The target is bacteriophage lambda head decoration protein D, from Rhodospirillales, possibly a single domain of it.

Target sequence: MSQLPRVFEESFVPDKLIAGNTQIVTSNETLLSGQNLKRGAVVGKITASGKVTLSASAASDGSQTPYGVLLDDYDATAGDLANCGVLVQAEVNERALILGAGHTLASVKAAFRALGIFVKPSNPA

Starting minibinder sequence: SREFYFDMINRMEDGEVMAFFRDPDGERYSAILNSGADVDSMTLRRAKTQEEVTDRRDKRKVKRLVRRALHRYGLQ

Predicted structure:
Amino acid sequence: MSQLPRVFEESFVPDKLIAGNTQIVTSNETLLSGQNLKRGAVVGKITASGKVTLSASAASDGSQTPYGVLLDDYDATAGDLANCGVLVQAEVNERALILGAGHTLASVKAAFRALGIFVKPSNPA
Amino acid sequence: SREFYFDMINRMEDGEVMAFFRDPDGERYSAILNSGADVDSMTLRRAKTQEEVTDRRDKRKVKRLVRRALHRYGLQ
């Protein structure tokens, strides 16, 4: 019956990926087959295909460079997944980021600053 | 049919409009409109798998929410 229970108020609090109310820019991207990633995952773009995948610093296909942050959980285990929302300009909460192998918060902050993605200190819950 | 709760709407870098929703079970959905923000162009998909939602009643409910959001946030 009612769809505004007290539980609904809790859903406004737990997910703090977007850390400010500045203008955000989103891109529609294809997630590479085999990836199964959560909201907040830091992705890079594969130069040859234009698809995104979790950014690992040791990659050599272009995806080693952080490109953006996933807006939702995306499951590409059945194949390439189109229509994935990726933040390419925003203020994001550092605690919400999920980093690929070899990246640190410092390396991601540096790469993102040049893109207009600003990683901010953790906000209180 | 399903209830939907609006989360966010934004114009994409390439001009399309994407809106985000969830249902009472916590499943998330995305709606994509063409660059003209034409609600009749909307496709609705489950966010995680991008499986298209084809139920007309669900789509009509989401279209209503999208129209409201477009007006509220000045996306046209």

Every structure and effect on binding described here is a computed prediction, not a measurement.

Problem: In round 1, does R22Q/A47K in the starting binder sacrifice binding strength?

Solution: Yes, predicted strength falls sharply, so the starting design remains the running best. The binder's Arg22, in strand 2, grazes target Ser11, and its loop residue Ala47 rests against target Asp72. The variant cannot be placed reliably. Lysine might complement Asp72 in charge yet be too long for the space, though either substitution could be responsible.

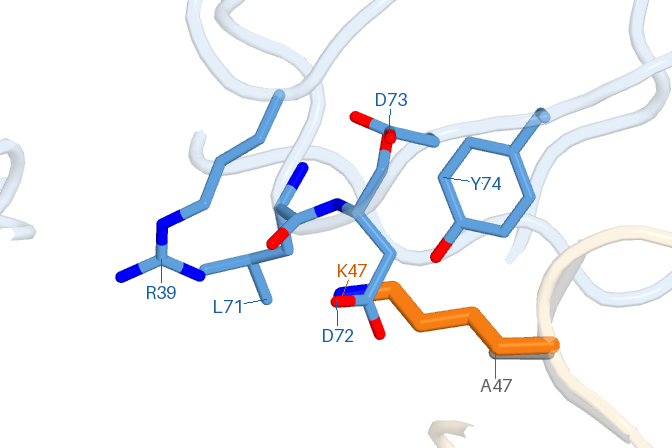
A47K overlaid on the earlier pose near target Arg39 and Asp72, with the old side chain gray, the new one orange and target residues blue. In every panel, a dashed line is a polar contact in that particular model; the description keeps to bonds found in a majority of the models.

Problem: In round 2, is F20V bad news for binding?

Solution: Yes, it is very bad news for predicted binding, and it is dropped. The binder's Phe20, in strand 2, lies against target Leu71, and with valine no dependable complex emerges. The smaller side chain probably cannot cover this hydrophobic spot as the ring does.

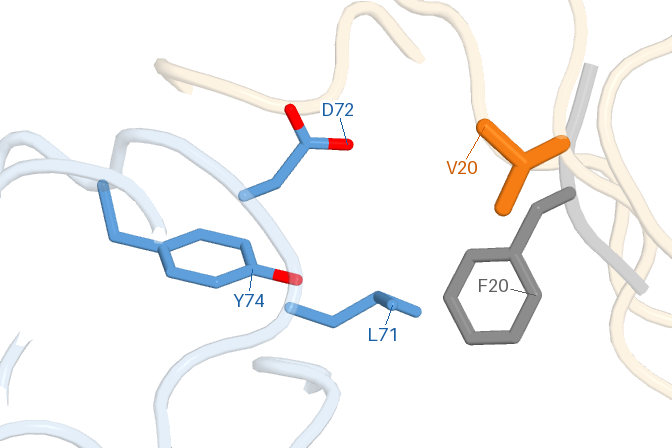
F20V near target Leu71, Asp72 and Tyr74.

Problem: In round 3, does E3L/Y5H improve binding, or is it a liability?

Solution: It improves predicted binding and becomes the running best. Neither the binder's loop position 3 nor position 5 in strand 1 touches the target consistently, before or after, so contacts do not explain the gain.

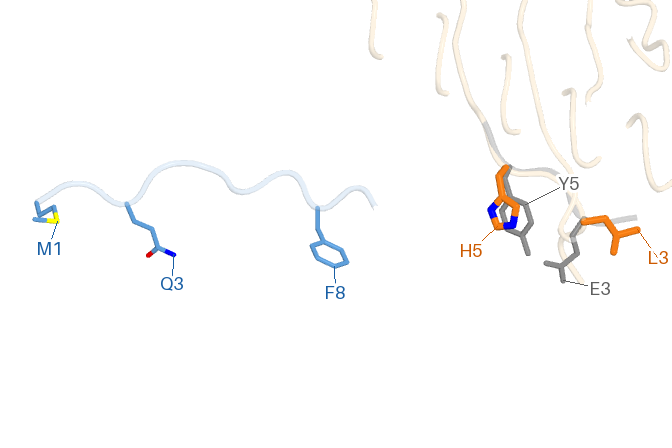
E3L/Y5H with target Met1, Gln3 and Phe8.

Problem: In round 4, does E13L sacrifice binding strength?

Solution: No, predicted strength improves greatly, and Leu13 is carried forward. Like the glutamate, this binder loop residue touches target Val25 and forms a backbone hydrogen bond with Thr26, but it also reaches Ser27. Binder Glu16 gains a hydrogen bond to target Asn28. Leucine likely suits the nonpolar Val25 better than a charge that prefers water.

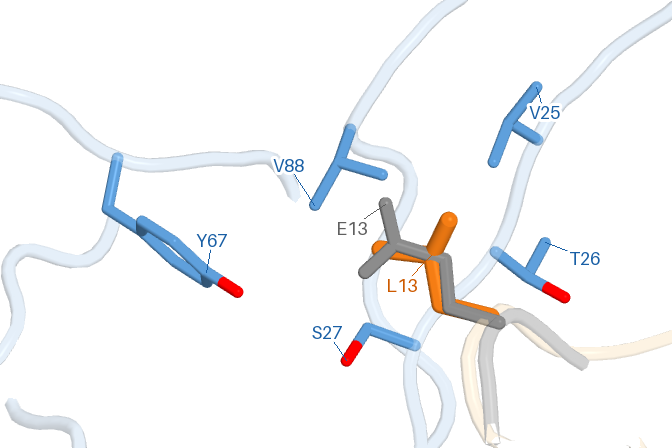
E13L beside target Val25, Thr26 and Ser27.

Problem: In round 5, is M12A/D14Y bad news for binding?

Solution: Yes, predicted binding is far worse, and the pair is discarded. The binder's Met12, in strand 1, stretches along target Thr26, Ser27 and Asn28, while loop residue Asp14 just brushes Asn28. The variant's placement is uncertain. Alanine probably leaves that strand uncovered, though the bulky tyrosine may also interfere.

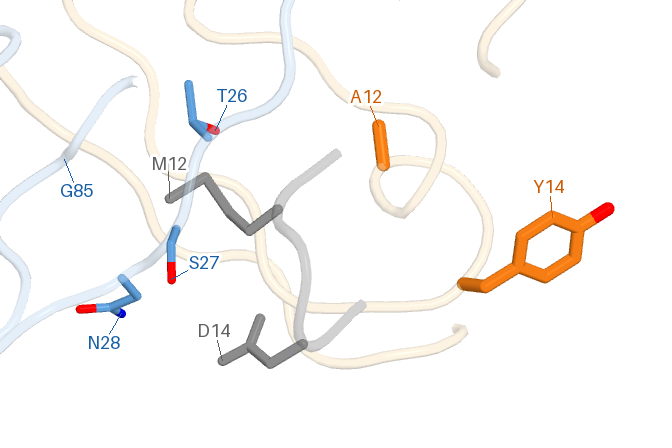
M12A/D14Y overlaid on the earlier pose near target Thr26, Ser27 and Asn28.

Problem: In round 6, does D14A/R45W improve binding, or is it a liability?

Solution: It is a severe predicted liability and is not kept. The binder's Asp14 and Arg45, the latter in strand 4, only skim target Asn28 and Asn83 respectively. Such light contacts do not explain why the variant finds no reliable position.

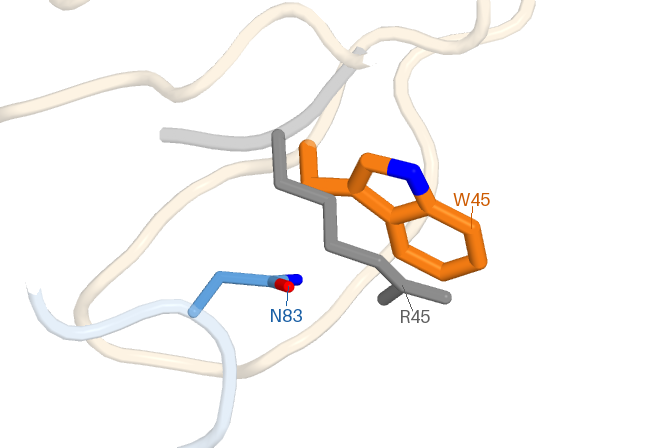
R45W near target Asn83.

Problem: In round 7, does M18K sacrifice binding strength?

Solution: No, predicted strength is roughly preserved, and the running best stays. The binder's Met18, in strand 2, grazes target Asn28, Asn83 and Gly85. Lysine hydrogen bonds to Asn28 and the backbone of Asn83. Binder Asp14 also bonds to Asn28, while binder Ile32 leaves Asn83. The new bonds may merely repay the cost of taking polar groups out of water.

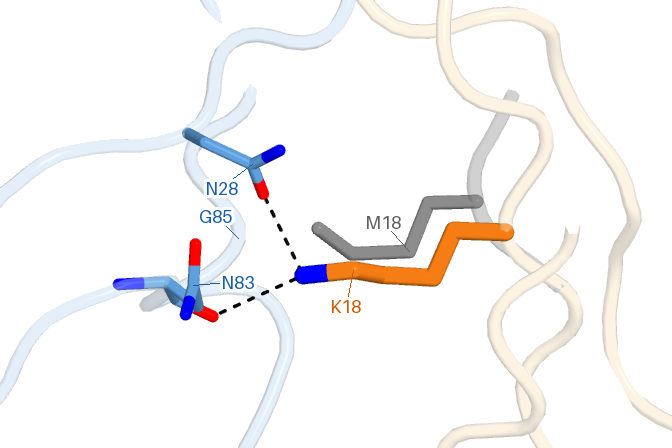
M18K with target Asn28, Asn83 and Gly85.

Problem: In round 8, is R45N/K48V bad news for binding?

Solution: Yes, the prediction is much worse, and both substitutions are set aside. Binder Arg45 hardly meets the target, but loop residue Lys48 lies against target Asp73 and Asp75, pairing with the Asp75 backbone. No trustworthy complex remains. Losing a positive charge beside these acids is a plausible, unisolated cause.

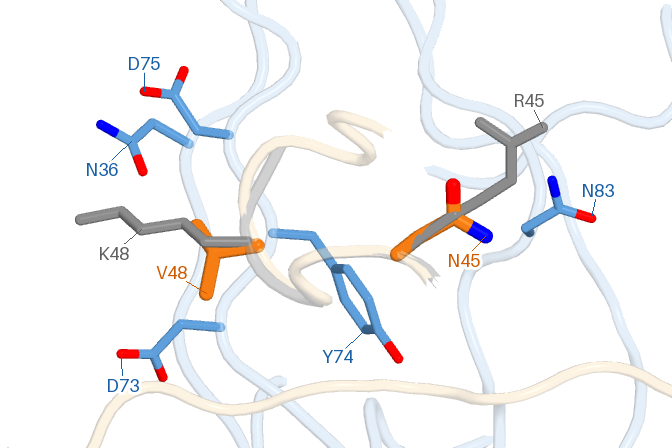
R45N/K48V overlaid on the earlier pose near target Asp73, Asp75 and Asn83.

Problem: In round 9, does M12V/K48H improve binding, or is it a liability?

Solution: It is a major predicted liability, so the running best holds. The variant cannot be positioned with confidence. Valine lacks the reach of binder Met12 along target Thr26 to Asn28, and histidine is shorter than Lys48 and mostly uncharged beside the target's aspartates. Either could matter.

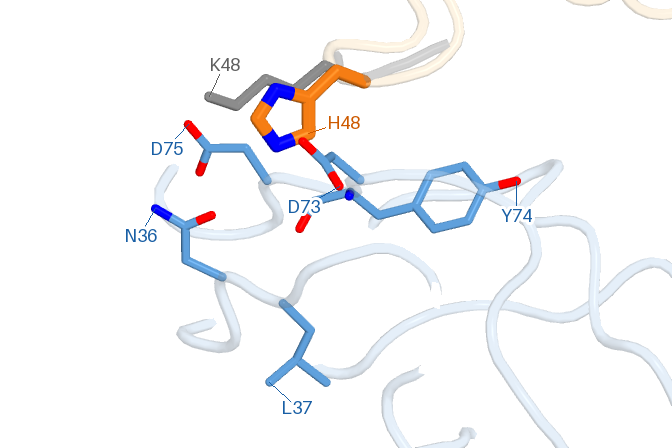
K48H overlaid on the earlier pose near target Asp73, Tyr74 and Asp75.

Problem: In round 10, does L13N/A47L sacrifice binding strength?

Solution: Yes, much predicted strength is lost, and the pair is rejected. The binding arrangement becomes uncertain. Asparagine replaces binder Leu13 with a polar group beside target Val25, which fits the lesson of round 4, while leucine at binder position 47 may crowd target Asp72.

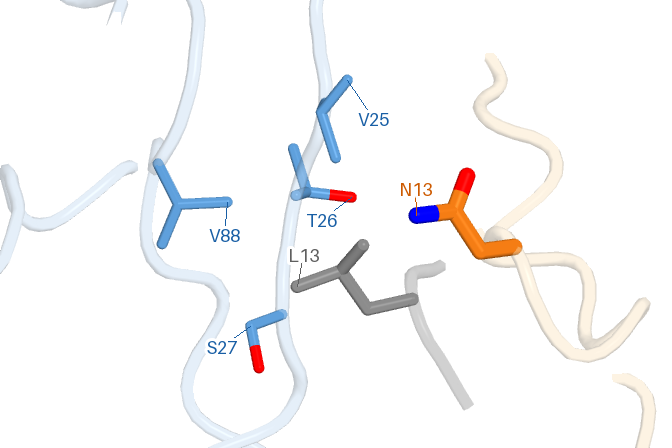
L13N overlaid on the earlier pose near target Val25, Thr26 and Ser27.

Problem: In round 11, is M18K/Y73E bad news for binding?

Solution: No, it is good news for predicted binding, and both substitutions join the running best. Binder Lys18 again bonds to target Asn28 and the Asn83 backbone. The binder's Asp7 gains a salt bridge to target Arg39, Asp14 a bond to Asn28, and Lys48 a backbone bond to Asp73, while Leu13 leaves Ser27 and Ile32 leaves Asn83. Since M18K alone is neutral, Y73E appears to tip the balance. The effect is presumably indirect, as neither residue at this binder helix position holds a target contact.

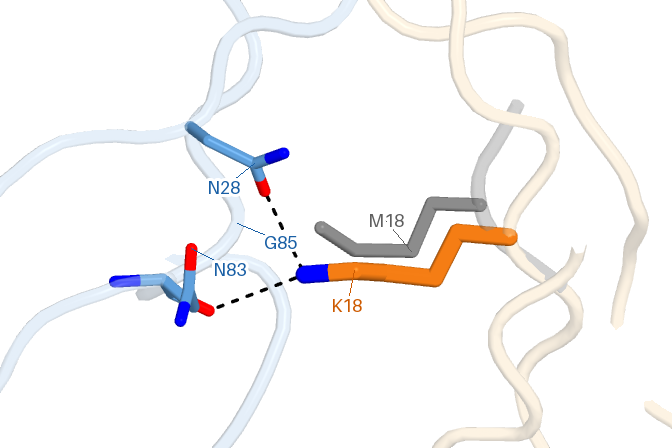
M18K near target Asn28, Asn83 and Gly85.

Problem: In round 12, does H5Y/Q50M improve binding, or is it a liability?

Solution: It improves predicted binding and is adopted. The restored binder Tyr5 makes no lasting contact. Binder loop residue Gln50 touches only target Leu81 at this stage, whereas methionine also covers Tyr74 and Asn83. Binder Leu13 regains target Ser27, although Lys48 loses Asp73 and Tyr74. A flexible nonpolar chain plausibly suits the Tyr74 and Leu81 patch, but its effect is not isolated.

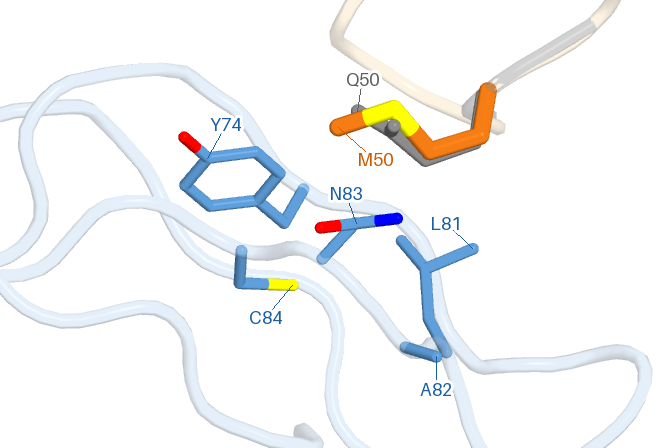
Q50M among target Tyr74, Leu81 and Asn83.

Problem: In round 13, does D14S/R28N sacrifice binding strength?

Solution: Yes, predicted strength drops steeply, and neither substitution is kept. Binder Asp14 hydrogen bonds to target Asn28. Binder Arg28, in strand 3, forms a salt bridge with target Asp72 despite lying against the like-charged Arg39. The variant has no dependable placement, perhaps because asparagine cannot replace that bridge, though Ser14 may contribute.

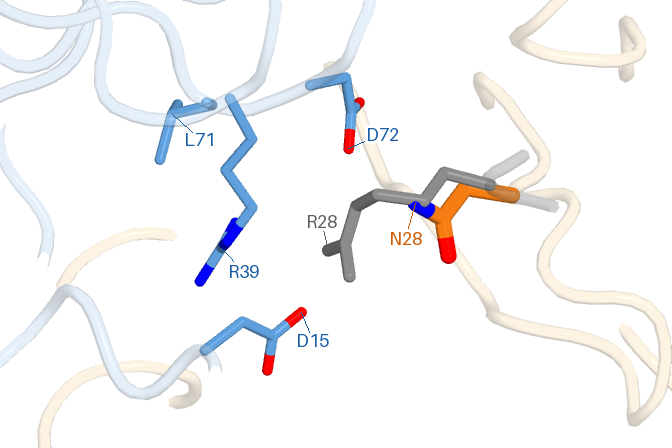
R28N overlaid on the earlier pose near target Arg39 and Asp72.

Problem: In round 14, is N10H/I32M bad news for binding?

Solution: Yes, predicted binding suffers badly, and the running best stands. The binder's Asn10, in strand 1, hydrogen bonds to target Thr26 and the backbone of Ile24. Histidine still touches Ile24 but makes neither bond. Binder Met32, in strand 3, adds contact with target Asn83, which apparently cannot compensate.

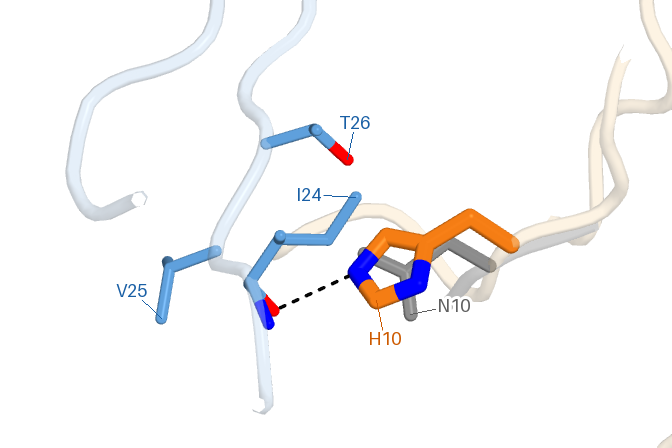
N10H beside target Ile24, Val25 and Thr26.

Problem: In round 15, does L13K/A47P improve binding, or is it a liability?

Solution: It is a large predicted liability and is discarded. Binder Lys13 keeps the backbone bond to target Thr26 and contact with Ser27 but loses Val25, again suggesting that charge fits poorly here. Binder Pro47 no longer rests on target Asp72. The salt bridge from binder Asp7 also goes, and binder Lys48 trades side-chain contact with target Asp75 for Asp73.

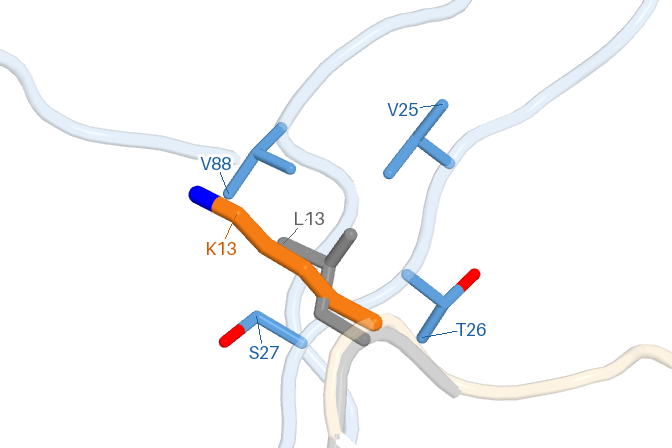
L13K near target Val25, Thr26 and Ser27.

Problem: In round 16, does N10L/M50Q sacrifice binding strength?

Solution: Yes, predicted strength is greatly reduced, so the pair is dropped. Binder Leu10 touches target Ile24 but cannot make asparagine's hydrogen bonds, and binder Gln50 keeps Leu81 while giving up Tyr74 and Asn83. The binder shifts, its Asp7 losing target Arg39 and its Met12 losing Asn28. Both substitutions may contribute.

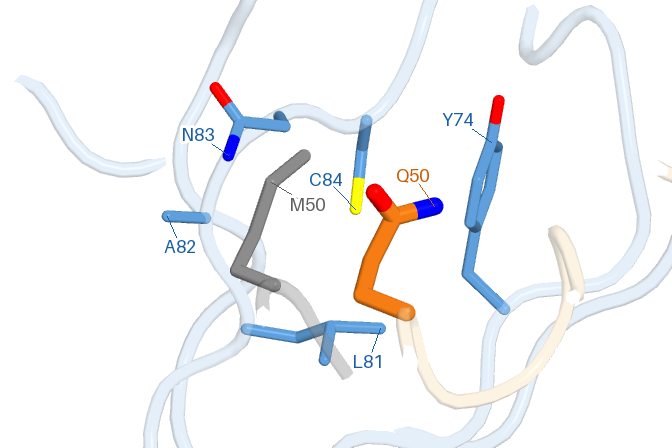
M50Q near target Tyr74, Leu81 and Asn83.

Problem: In round 17, is L13E/K18R bad news for binding?

Solution: Yes, the predicted loss is large, and the running best is unchanged. Binder Arg18 makes the same hydrogen bonds as lysine, but Glu13 loses target Ser27. Binder Met12 slips off target Ser27 and Asn28, and Met50 off Tyr74. Reversing the gain of round 4 is the likelier cause.

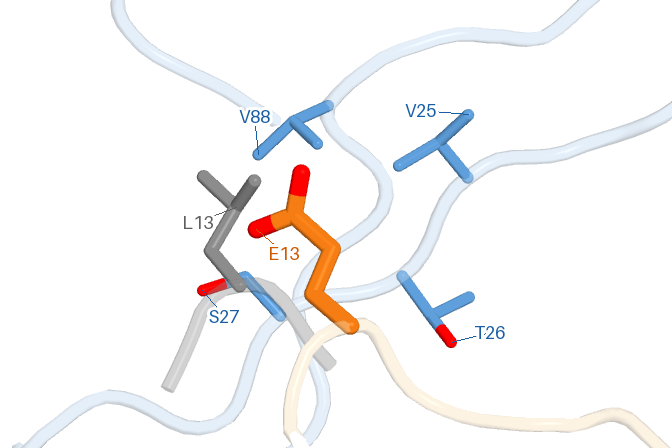
L13E beside target Val25, Thr26 and Ser27.

Problem: In round 18, does N10T/A47P improve binding, or is it a liability?

Solution: It is a clear predicted liability and is not retained. Binder Thr10 only brushes target Ile24 and Thr26, probably being too short for asparagine's bonds. Binder Pro47 again loses target Asp72, and the Asp7 salt bridge disappears, so the blame cannot be assigned to one substitution.

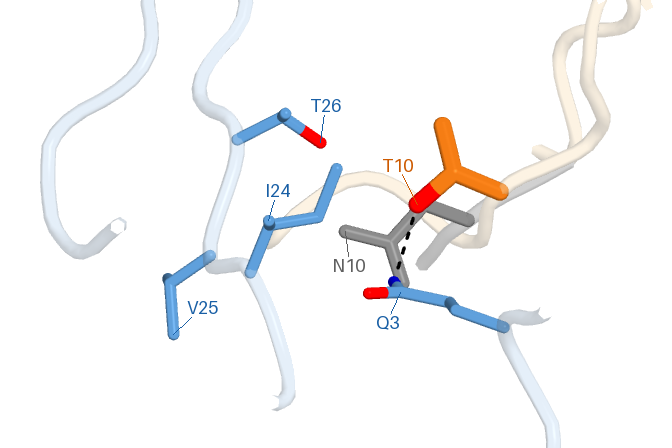
N10T near target Ile24, Val25 and Thr26.

The best design overall comes from round 12. It carries E3L/E13L/M18K/Q50M/Y73E, has a confidently modelled interface and is predicted to bind far better than the start.

Final sequence: SRLFYFDMINRMLDGEVKAFFRDPDGERYSAILNSGADVDSMTLRRAKTMEEVTDRRDKRKVKRLVRRALHREGLQ

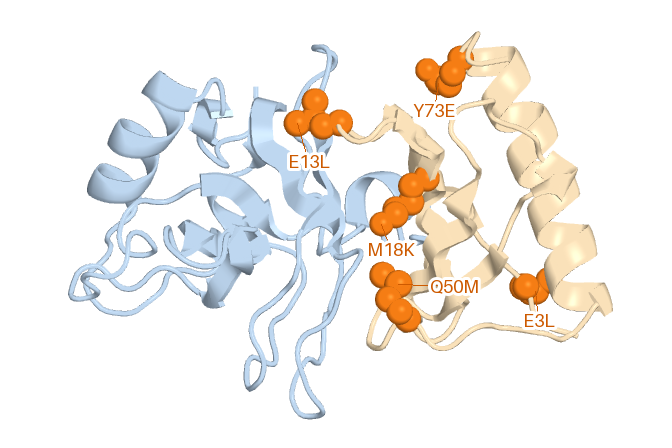
The final complex, with the target pale blue, the binder pale orange and side chains that differ from the start as orange spheres.

The predictions favor a binder that follows the target from Ile24 to Asn28, with asparagine at binder position 10 for hydrogen bonds, a long methionine at 12 and a nonpolar leucine at 13. Polar Asp14, Glu16 and Lys18 meet target Asn28, although Lys18 alone brings no gain. Target Leu71 is covered by binder Met8 and aromatic Phe20, and target Tyr74 and Leu81 by Met50. The favored charges are binder Asp7 opposite target Arg39, Arg28 opposite Asp72 and Lys48 beside Asp75, with a small Ala47 next to Asp72.

The predictions most directly disfavor shrinking binder Phe20 to valine or placing glutamate at 13. They also argue against other polar residues at 13, shortening Met12, replacing Asn10, removing the positive charge at 28 or 48, and putting bulk or proline at 47, though those warnings all rest on paired substitutions.